We begin with a 78-residue minibinder that lays its second and third helices against a protein-tyrosine-phosphatase. Nothing here has been measured: every structure and outcome comes from a prediction model.

The target's sequence: MKKVCFVCLGNICRSPMAEFVMKSMASPDELQVESRATSGWEHGNPIHHGTQSLLQQYQISYDTKKTSQQITSLDFEAFDYIIGMDSHNIRDLKQMSKHQWDSKIHLFIEGGVPDPWYTGDFEETYRLVKAGCQHWLSQISAEHESHVEIDE

The starting binder's sequence: MTIEERLQALAEEAAEQSDNPEEFADYVDDRLFAIAREAEEAGLADEFDRLYDIYKEQYRLGYQEFEAEYEARRRAQQ

A model of the two together, with the target as the first chain:
């Protein structure tokens, strides 16, 4: 089972949306999905109301008790995929891990996902997040299938 | 400059240094990340968090004002 971590600056808008959108596309038996922040200043704060409203609108289940958490060194070790929502997240993740984990760190989509905290456009964010989650689920599933005959 | 003075000036700096809304947001976020890291190293992480909560709306509102002016200029050029 692969472990996926979506990361944005605050872990209240983009990365929680990606977490729960991907969870809605995959069985928990197939994939473990979480999300984190690069920064600590939203720590303990709930998912942004705009993201919550968007998830409710599209009838996507989410953990109403989830709060923002900054990514830790244990997270860098534990996750198979660490996926930043924009290029600044990628730069920061590599710096925070002192480039020890660069092979796990990936950009979500080409061009990144604009931050709806600034733009206010949660529909745009959802459109991009849905497409990116479909892509990543396909990529991760293909990698998993290539290992199917080893020991399980 | 103190942490507060840097946070207070940030939206105006971003407006002066940016050519488009994406650069505005990037400027603010990069500076916030740097200031937060410096505050943590100095043992002032709680002070940064408190001040960020006070000033964060200035960054969102500053972005919206900057974006509106940017789009008006683009329409005028067409």
């Amino acid at each position: 089972m692969k472990k996926v971590c979506f990361v944005c600056l605050g872990n209240i808008c983009r990365s929680p949306m990606a977490e729960f959108v991907m969870k809605s596309m995959a069985s928990p038996d197939e994939l473990q999905v979480e999300s984190r922040a690069t920064s600590g200043w939203e720590h303990g704060n709930p998912i942004h109301h705009g993201t919550q409203s968007l998830l409710q609108q599209y009838q996507i289940s989410y953990d109403t008790k989830k709060t923002s958490q900054q990514i830790t060194s244990l997270d860098f070790e534990a996750f198979d995929y660490i996926i930043g929502m924009d290029s600044h997240n990628i730069r920061d993740l590599k710096q925070m891990s002192k480039h020890q984990w660069d092979s796990k760190i990936h950009l979500f989509i080409e061009g990144g996902v604009p931050d709806p905290w600034y733009t206010g456009d949660f529909e745009e964010t959802y459109r991009l997040v849905k497409a990116g989650c479909q892509h990543w689920l396909s990529q991760i599933s293909a990698e998993h299938e290539s290992h199917v005959e080893i020991d399980e | 400059m103190t942490i507060e003075e840097r946070l207070q000036a940030l939206a105006e700096e971003a407006a002066e240094q940016s050519d488009n809304p994406e650069e505005f947001a990037d400027y603010v976020d990069d500076r916030l990340f740097a200031i937060a890291r410096e505050a943590e190293e100095a043992g002032l992480a709680d002070e940064f968090d408190r001040l960020y909560d006070i000033y964060k709306e200035q960054y969102r509102l500053g972005y919206q004002e900057f974006e509106a002016e940017y789009e008006a200029r683009r329409r005028a050029q067409q």

The binder's Leu32, Phe33, Ala36, Phe48 and Tyr52 gather around Trp41, in a loop of the target. Along helix 3, Lys56, Tyr59 and Arg60 lie against the target's Trp117, and Tyr63 against its Tyr118 and Thr119. On helix 2, Ala25 and Asp29 meet that same Tyr118, while Asp26 and Asp30 make polar contacts with the target's His88 and Arg91, respectively.

Each step mutates the baseline, the best binder so far, beginning with this one.

## Step 1: positions 32, 36 and 48

Is the combination of Leu32His, Ala36Asp and Phe48Tyr a predicted upgrade? No, a large downgrade. All three original side chains rest on the target's Trp41, and the mutant finds no reliable placement. Making so much of the ring's surroundings polar at once probably costs hydrophobic contact, though we cannot single out a mutation.

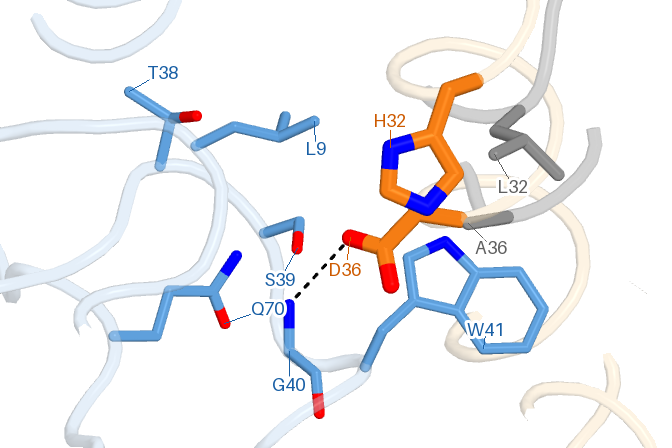
Leu32His and Ala36Asp near the target's Ser39 and Trp41, with old side chains gray, new ones orange and target residues blue. Throughout, dashed lines are the polar contacts of just the one model drawn; a bond that most other predictions lack is treated as absent in the text.

## Step 2: positions 6, 61 and 67

Weaker or stronger in the model: the binder with Arg6Gln, Leu61Gln and Glu67Arg? Neither, so the baseline stays. Positions 6 and 61 make no lasting contact before or after. Arg67 and the binder's Gln64 gain hydrogen bonds to the backbone of the target's Thr119 and Tyr118, respectively, while Asp29 stops packing against Tyr118. These changes may simply cancel.

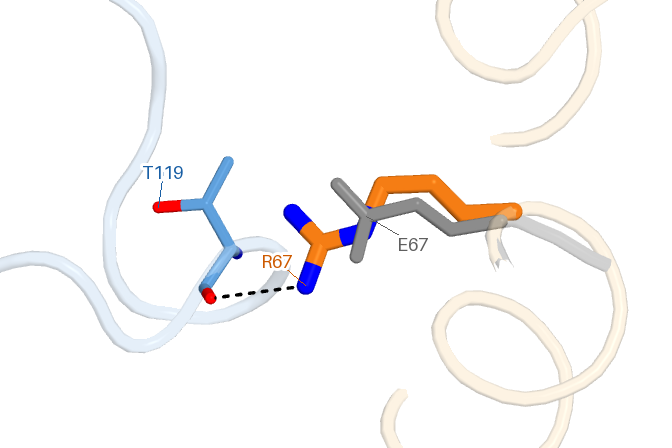
Glu67Arg beside the target's Thr119.

## Step 3: positions 36, 52 and 63

Following Ala36Leu, Tyr52Phe and Tyr63Phe, how does predicted binding compare with the baseline's? It is far worse, and the model cannot settle on a pose. Phenylalanine lacks the hydroxyl with which Tyr52 hydrogen-bonds to the target's Trp41 and Glu42. Tyr63 loses its hydroxyl too, and leucine adds bulk beside Trp41; any of these could contribute.

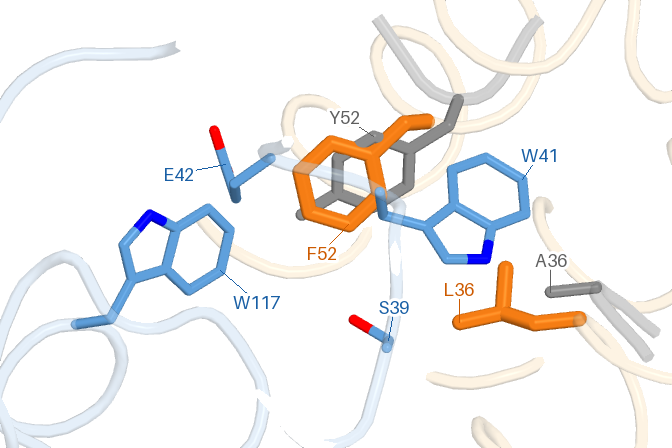
Tyr52Phe and Ala36Leu near the target's Trp41 and Glu42.

## Step 4: positions 25 and 67

Would Ala25Ile with Glu67Arg be expected to make binding worse or better? Neither, and we keep the baseline. Isoleucine, on helix 2, leans on the target's Tyr118 as alanine does, while the binder's Asp29 gives up its packing there. Arg67 only grazes the target's Thr119. The larger side chain appears to fit, without a net gain in this pairing.

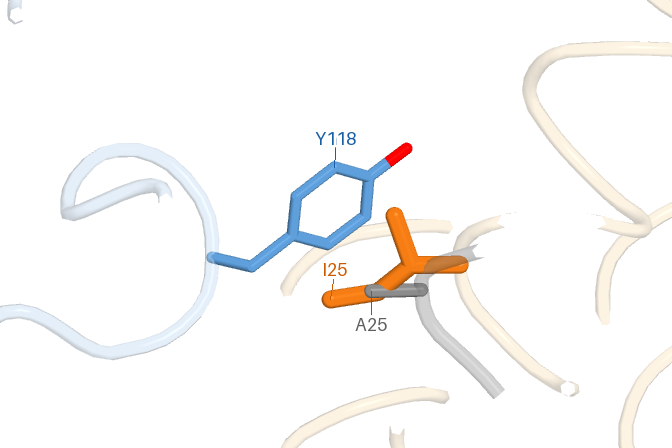
Ala25Ile against the target's Tyr118.

## Step 5: positions 29 and 66

Does the model see Asp29Val with Phe66Ile as an upgrade? No, a downgrade. Valine keeps contact with the target's Leu9 and removes a negative charge near its Asp115, but loses the packing and hydrogen bond to Tyr118. The binder's Tyr52 also loses its hydrogen bonds to the target's Trp41 and Glu42. Position 66 has no regular contact, yet an indirect effect from it remains possible.

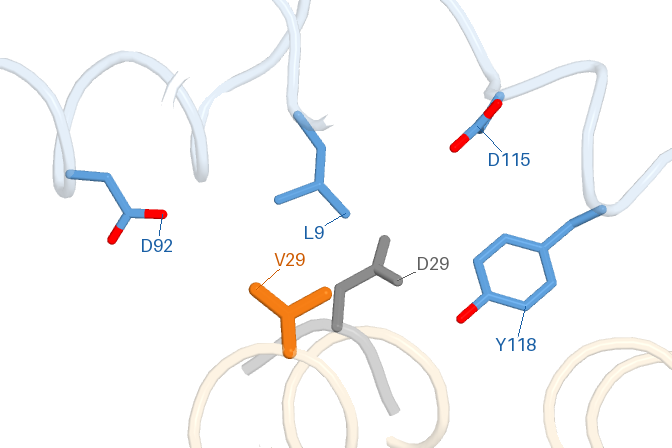
Asp29Val among the target's Leu9, Asp115 and Tyr118.

## Step 6: positions 56 and 60

With Lys56Asp and Arg60Leu, is the predicted binding weaker or stronger? Much weaker, with no dependable pose. Lysine and arginine lay long, positively tipped side chains along the target's Trp117, a chemistry that suits an aromatic face. Both replacements are shorter, and aspartate may also be repelled by the target's nearby Glu42.

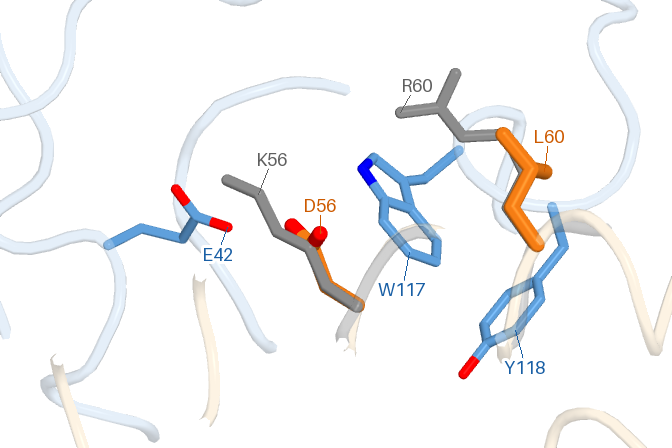
Lys56Asp and Arg60Leu, laid onto the earlier pose, near the target's Glu42 and Trp117.

## Step 7: positions 25, 29 and 30

After Ala25Leu, Asp29Gln and Asp30Tyr, how does the binder compare with the baseline? It is predicted to bind far worse. Leu25 still meets the target's Tyr118, but Gln29 leaves that ring for His88 and a hydrogen bond to Asp92, keeping Leu9. Tyr30 forfeits the salt bridge to the target's Arg91. The binder's Tyr52 loses its hydrogen bonds, and its Asp53 comes near the target's like-charged Glu42. These costs seem to outweigh the gains, which include a bond from Gln64 to the target's backbone.

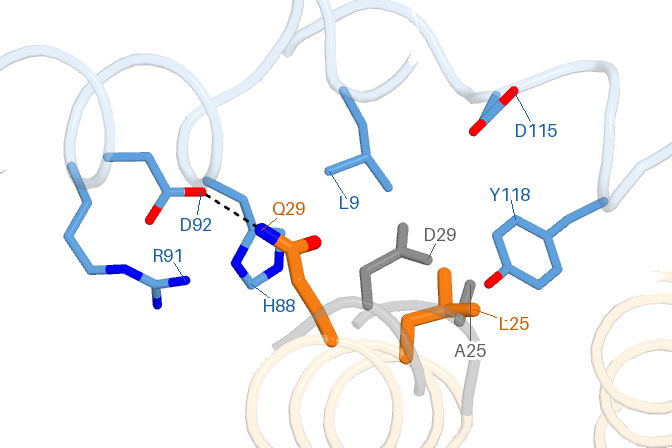
Asp29Gln and Ala25Leu near the target's Leu9, His88, Asp92 and Tyr118.

## Step 8: positions 25, 48 and 56

Suppose we make Ala25Ser, Phe48Val and Lys56Arg: would modelled binding be worse or better? Far worse, and the binder's placement becomes uncertain. Arginine preserves the charge beside the target's Trp117, serine puts a polar group by its Tyr118, and valine removes a ring from its Trp41. That lost ring is a plausible cause, though untested alone.

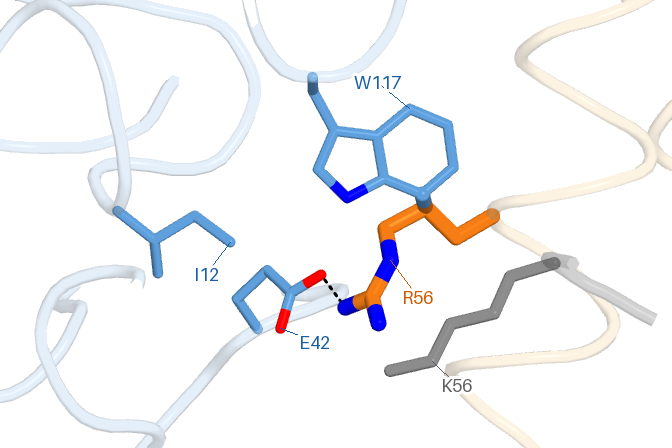
Lys56Arg near the target's Glu42 and Trp117.

## Step 9: positions 29 and 36

Are Asp29Tyr and Ala36Gly an upgrade in the prediction? No, a steep downgrade, with no trustworthy pose. Tyrosine may be too bulky for the space between the target's Leu9 and Tyr118. Glycine removes the methyl group that touches the target's Trp41, and it generally destabilizes helices.

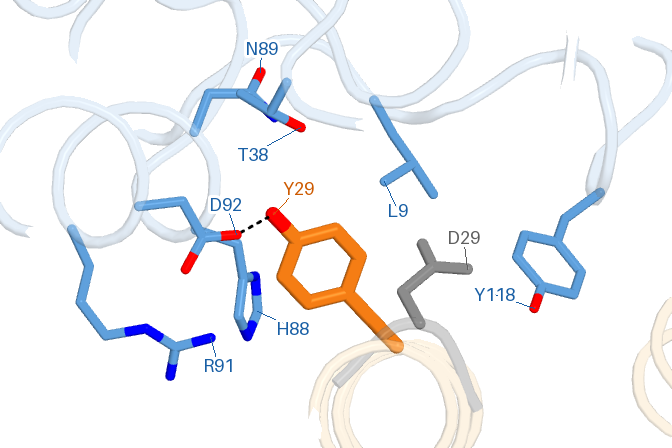
Asp29Tyr near the target's Leu9, His88 and Tyr118.

## Step 10: positions 33, 48 and 60

Should we expect weaker or stronger binding from Phe33Ser, Phe48Asp and Arg60Leu? Far weaker; no convincing complex emerges. In the baseline, Phe33 spans the target's Thr38, Ser39, Trp41 and Asp92, Phe48 adds to the cover on Trp41, and Arg60 lies along Trp117. Trading both rings for small polar groups probably strips away much of the hydrophobic contact.

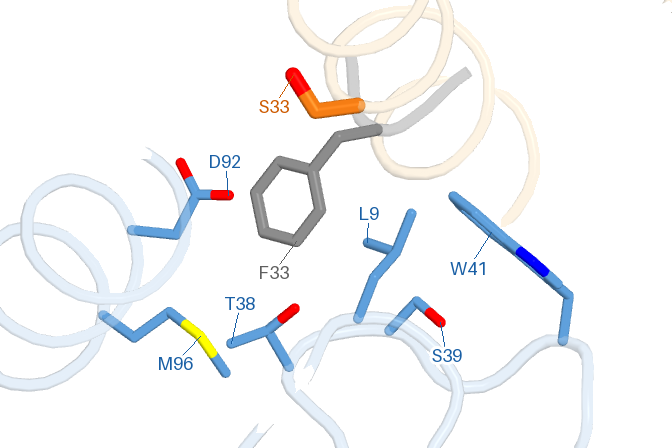
Phe33Ser, laid onto the earlier pose, near the target's Thr38, Ser39, Trp41 and Asp92.

## Step 11: positions 25, 37 and 49

Following Ala25Ile, Arg37Ala and Asp49Gln, how does the modelled binding compare with the baseline's? It is far better, and this becomes the new baseline. Asp49, on helix 3, hardly reaches the target's Trp41, whereas the longer, neutral glutamine packs against it and hydrogen-bonds to its backbone. Ile25 stays on the target's Tyr118, and position 37 makes no lasting contact either way. The gain comes although Asp29 loses its packing on Tyr118 and Tyr52 its hydrogen bond to Trp41. Since Ala25Ile brought no gain in step 4, Gln49 is a likely contributor, but it is not isolated.

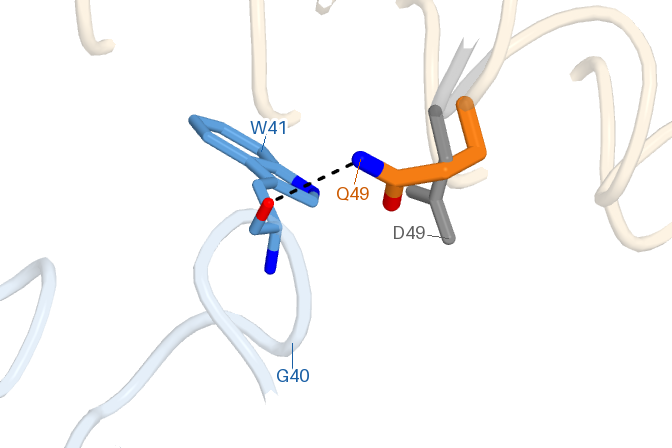
Asp49Gln beside the target's Gly40 and Trp41.

## Step 12: positions 29, 48 and 49

Would Asp29Glu, Phe48Tyr and Gln49Val leave the predicted binding worse or better? Worse. Tyr48 still rests on the target's Trp41, but valine at 49 scarcely reaches it and has no side-chain group for the backbone hydrogen bond. Glu29 keeps the target's Leu9, loses the bond to Tyr118 and sits near the like charge of Asp115. Either position could account for the decline.

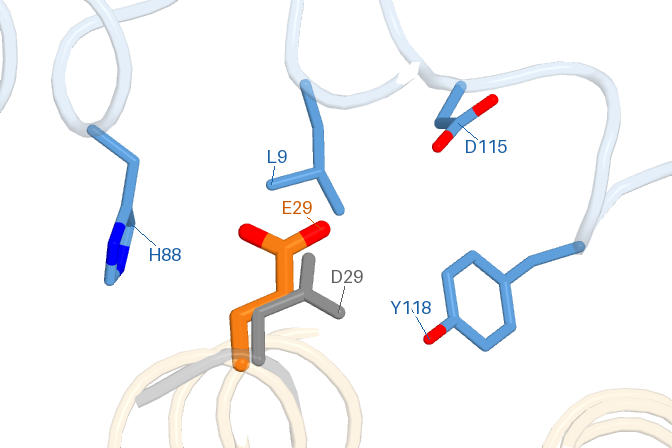
Asp29Glu among the target's Leu9, Asp115 and Tyr118.

## Step 13: positions 28 and 56

Do Val28Asp and Lys56Phe make a predicted upgrade? No, a large downgrade that leaves the pose unresolved. In this baseline, Lys56 both lies on the target's Trp117 and forms a salt bridge with its Glu42, which phenylalanine cannot do. Val28 only brushes the target's Tyr118, so a charge there might instead disturb the binder's own packing.

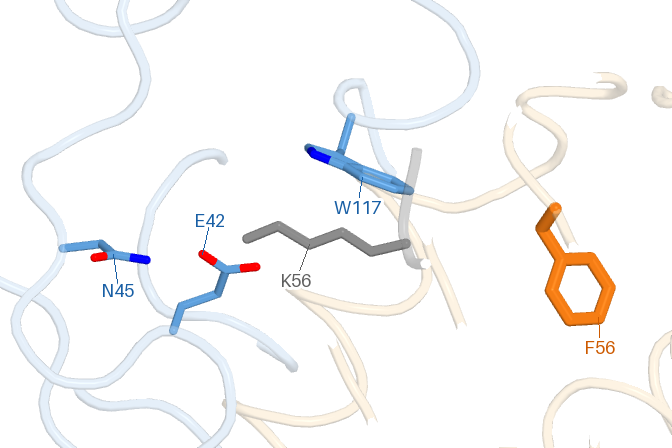
Lys56Phe, laid onto the earlier pose, near the target's Glu42 and Trp117.

## Step 14: positions 26, 29 and 48

Weaker or stronger, as modelled: the binder carrying Asp26His, Asp29Trp and Phe48Ile? Much weaker, without a reliable pose. Histidine replaces an aspartate resting on the target's His88, and isoleucine takes a ring away from its Trp41. Tryptophan, like tyrosine earlier, may overcrowd position 29 beside the target's Leu9 and Tyr118.

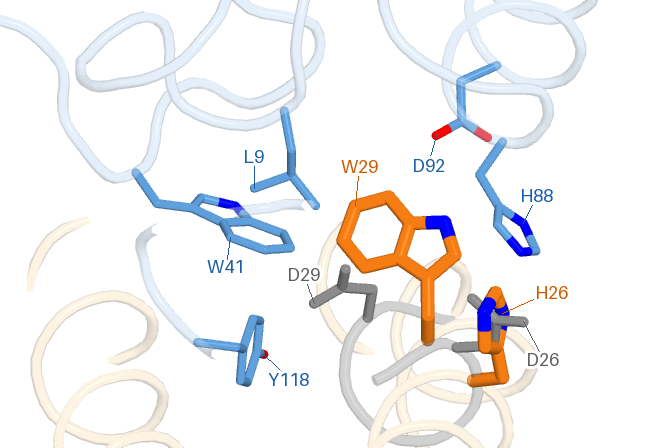
Asp29Trp and Asp26His, laid onto the earlier pose, near the target's Leu9, His88 and Tyr118.

## Step 15: positions 25, 48 and 52

With Ile25Val, Phe48Val and Tyr52Lys, how does predicted binding stand against the baseline's? It is far worse. Val25 keeps the target's Tyr118, and Lys52 looks well placed, packing on Trp41, bonding to its backbone and forming a salt bridge with Glu42. But the binder shifts: Val48, Phe33 and Gln49 no longer pack on Trp41, and Lys56 loses its own bridge to Glu42. The new polar contacts apparently cannot repay those losses.

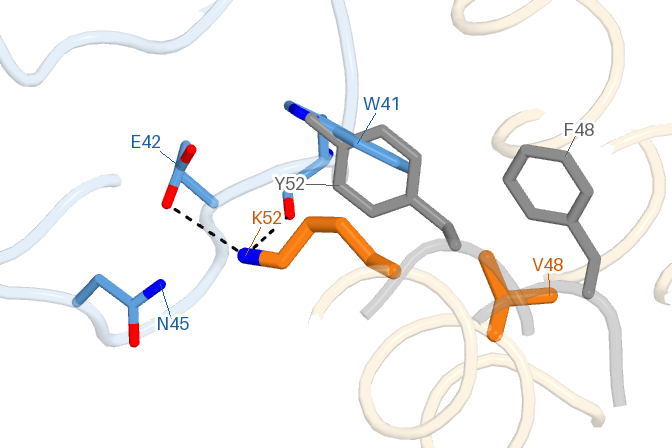
Tyr52Lys and Phe48Val near the target's Trp41 and Glu42.

## Step 16: positions 29 and 36

Would we expect Asp29Val with Ala36Glu to make binding worse or better? Better, and the pair enters the baseline. Valine gives up the hydrogen bond to the target's Tyr118 but packs against His88 as well as Leu9. Glutamate keeps position 36 against the target's Trp41 and adds a hydrogen bond to it, while the binder's Phe33 slips off Thr38. Asp29Val was part of a losing pair in step 5, so the partner mutation or the changed baseline probably matters.

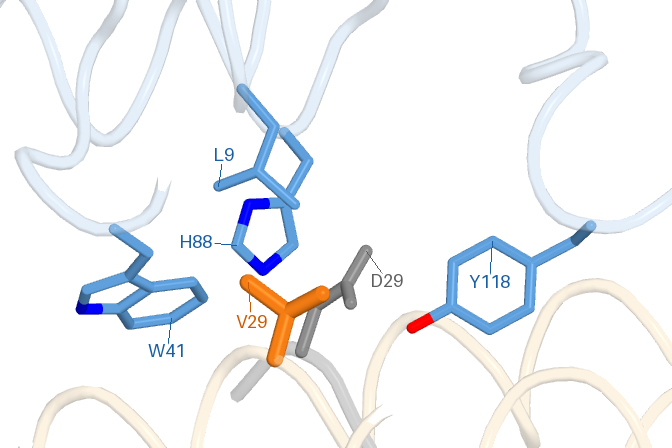
Asp29Val among the target's Leu9, His88 and Tyr118.

## Step 17: positions 25 and 33

Is Ile25Ala with Phe33Ala an upgrade in the model? No, a downgrade. Alanine at 25 still touches the target's Tyr118. At 33, however, a ring spanning the target's Leu9, Ser39 and Trp41 becomes a methyl group that just grazes Trp41, which seems the likelier cost.

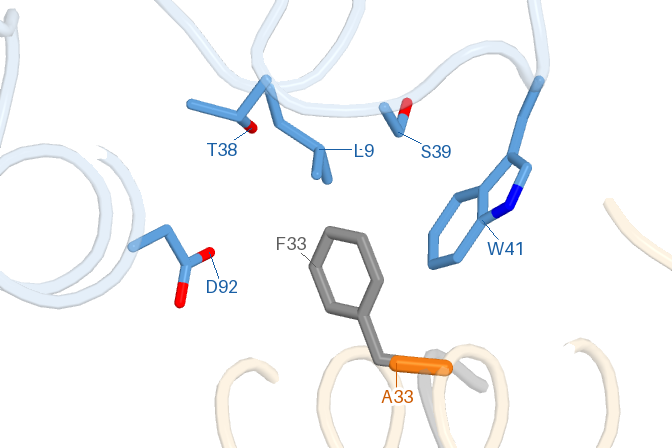
Phe33Ala near the target's Leu9, Ser39 and Trp41.

## Step 18: positions 33 and 60

Is the binder with Phe33Leu and Arg60Met predicted to be weaker or stronger? Weaker. Leucine holds the target's Trp41 but misses Leu9 and Ser39, and the binder's Val29 loses contact with His88. Methionine still lies along the target's Trp117, though without a charge. Hydrophobicity alone may not be enough at either position.

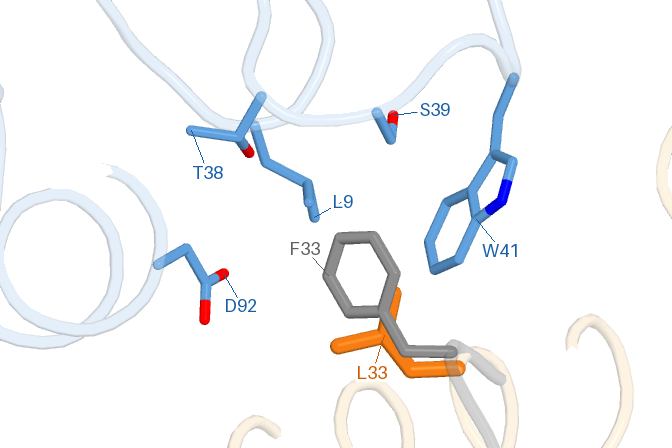
Phe33Leu near the target's Leu9, Ser39 and Trp41.

## Step 19: positions 48, 60 and 63

Following Phe48Glu, Arg60Leu and Tyr63Trp, how does expected binding compare with the baseline's? It is far worse, and no credible pose remains. Glutamate swaps a ring for a charge beside the target's Trp41, leucine shortens the reach along Trp117, and tryptophan adds bulk at Tyr118 and Thr119. We cannot separate their effects.

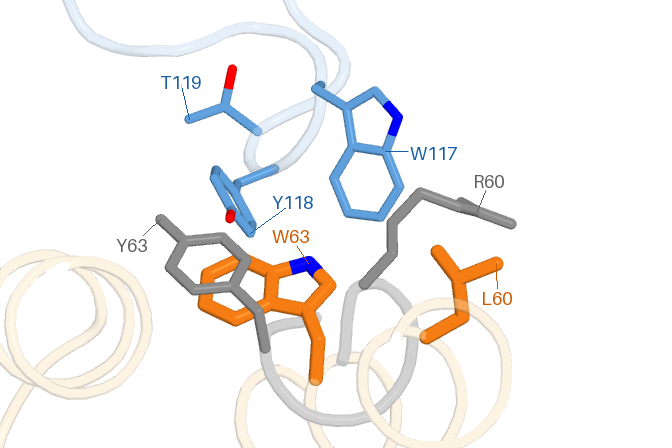
Tyr63Trp and Arg60Leu near the target's Trp117, Tyr118 and Thr119.

## What the target asks of a binder

The best design comes from step 16 and carries Ala25Ile, Asp29Val, Ala36Glu, Arg37Ala and Asp49Gln. It is predicted to bind far better than the starting design, with a confidently modelled interface.

Its sequence: MTIEERLQALAEEAAEQSDNPEEFIDYVVDRLFAIEAEAEEAGLADEFQRLYDIYKEQYRLGYQEFEAEYEARRRAQQ

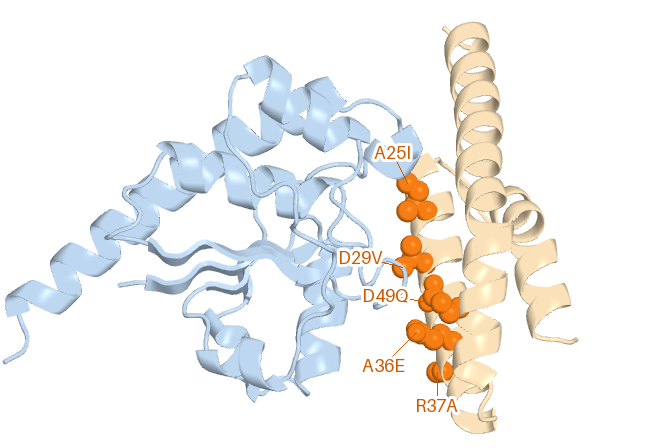
The final complex, with the target pale blue, the binder pale orange and side chains that differ from the start as orange spheres.

The predictions favor enclosing the target's Trp41 with hydrophobic side chains, the binder's Leu32, Phe33, Phe48 and Tyr52, together with Glu36 and Gln49, which are long enough to both pack and hydrogen-bond. At the target's Trp117 they favor long, positive side chains, Lys56 and Arg60, with the lysine also pairing with the target's Glu42.

Elsewhere, the favored binder sets Ile25 and Tyr63 against the target's Tyr118, with Gln64 bonding to that residue's backbone. A compact Val29 fits by the target's Leu9 and His88, and the acidic Asp26 and Asp30 meet its His88 and Arg91.

The predictions discourage removing the rings at binder positions 33 and 48, placing a large aromatic at 29, and giving up the positive charge at 56 or 60. Every step changes several residues at once, so these preferences are inferred from combinations.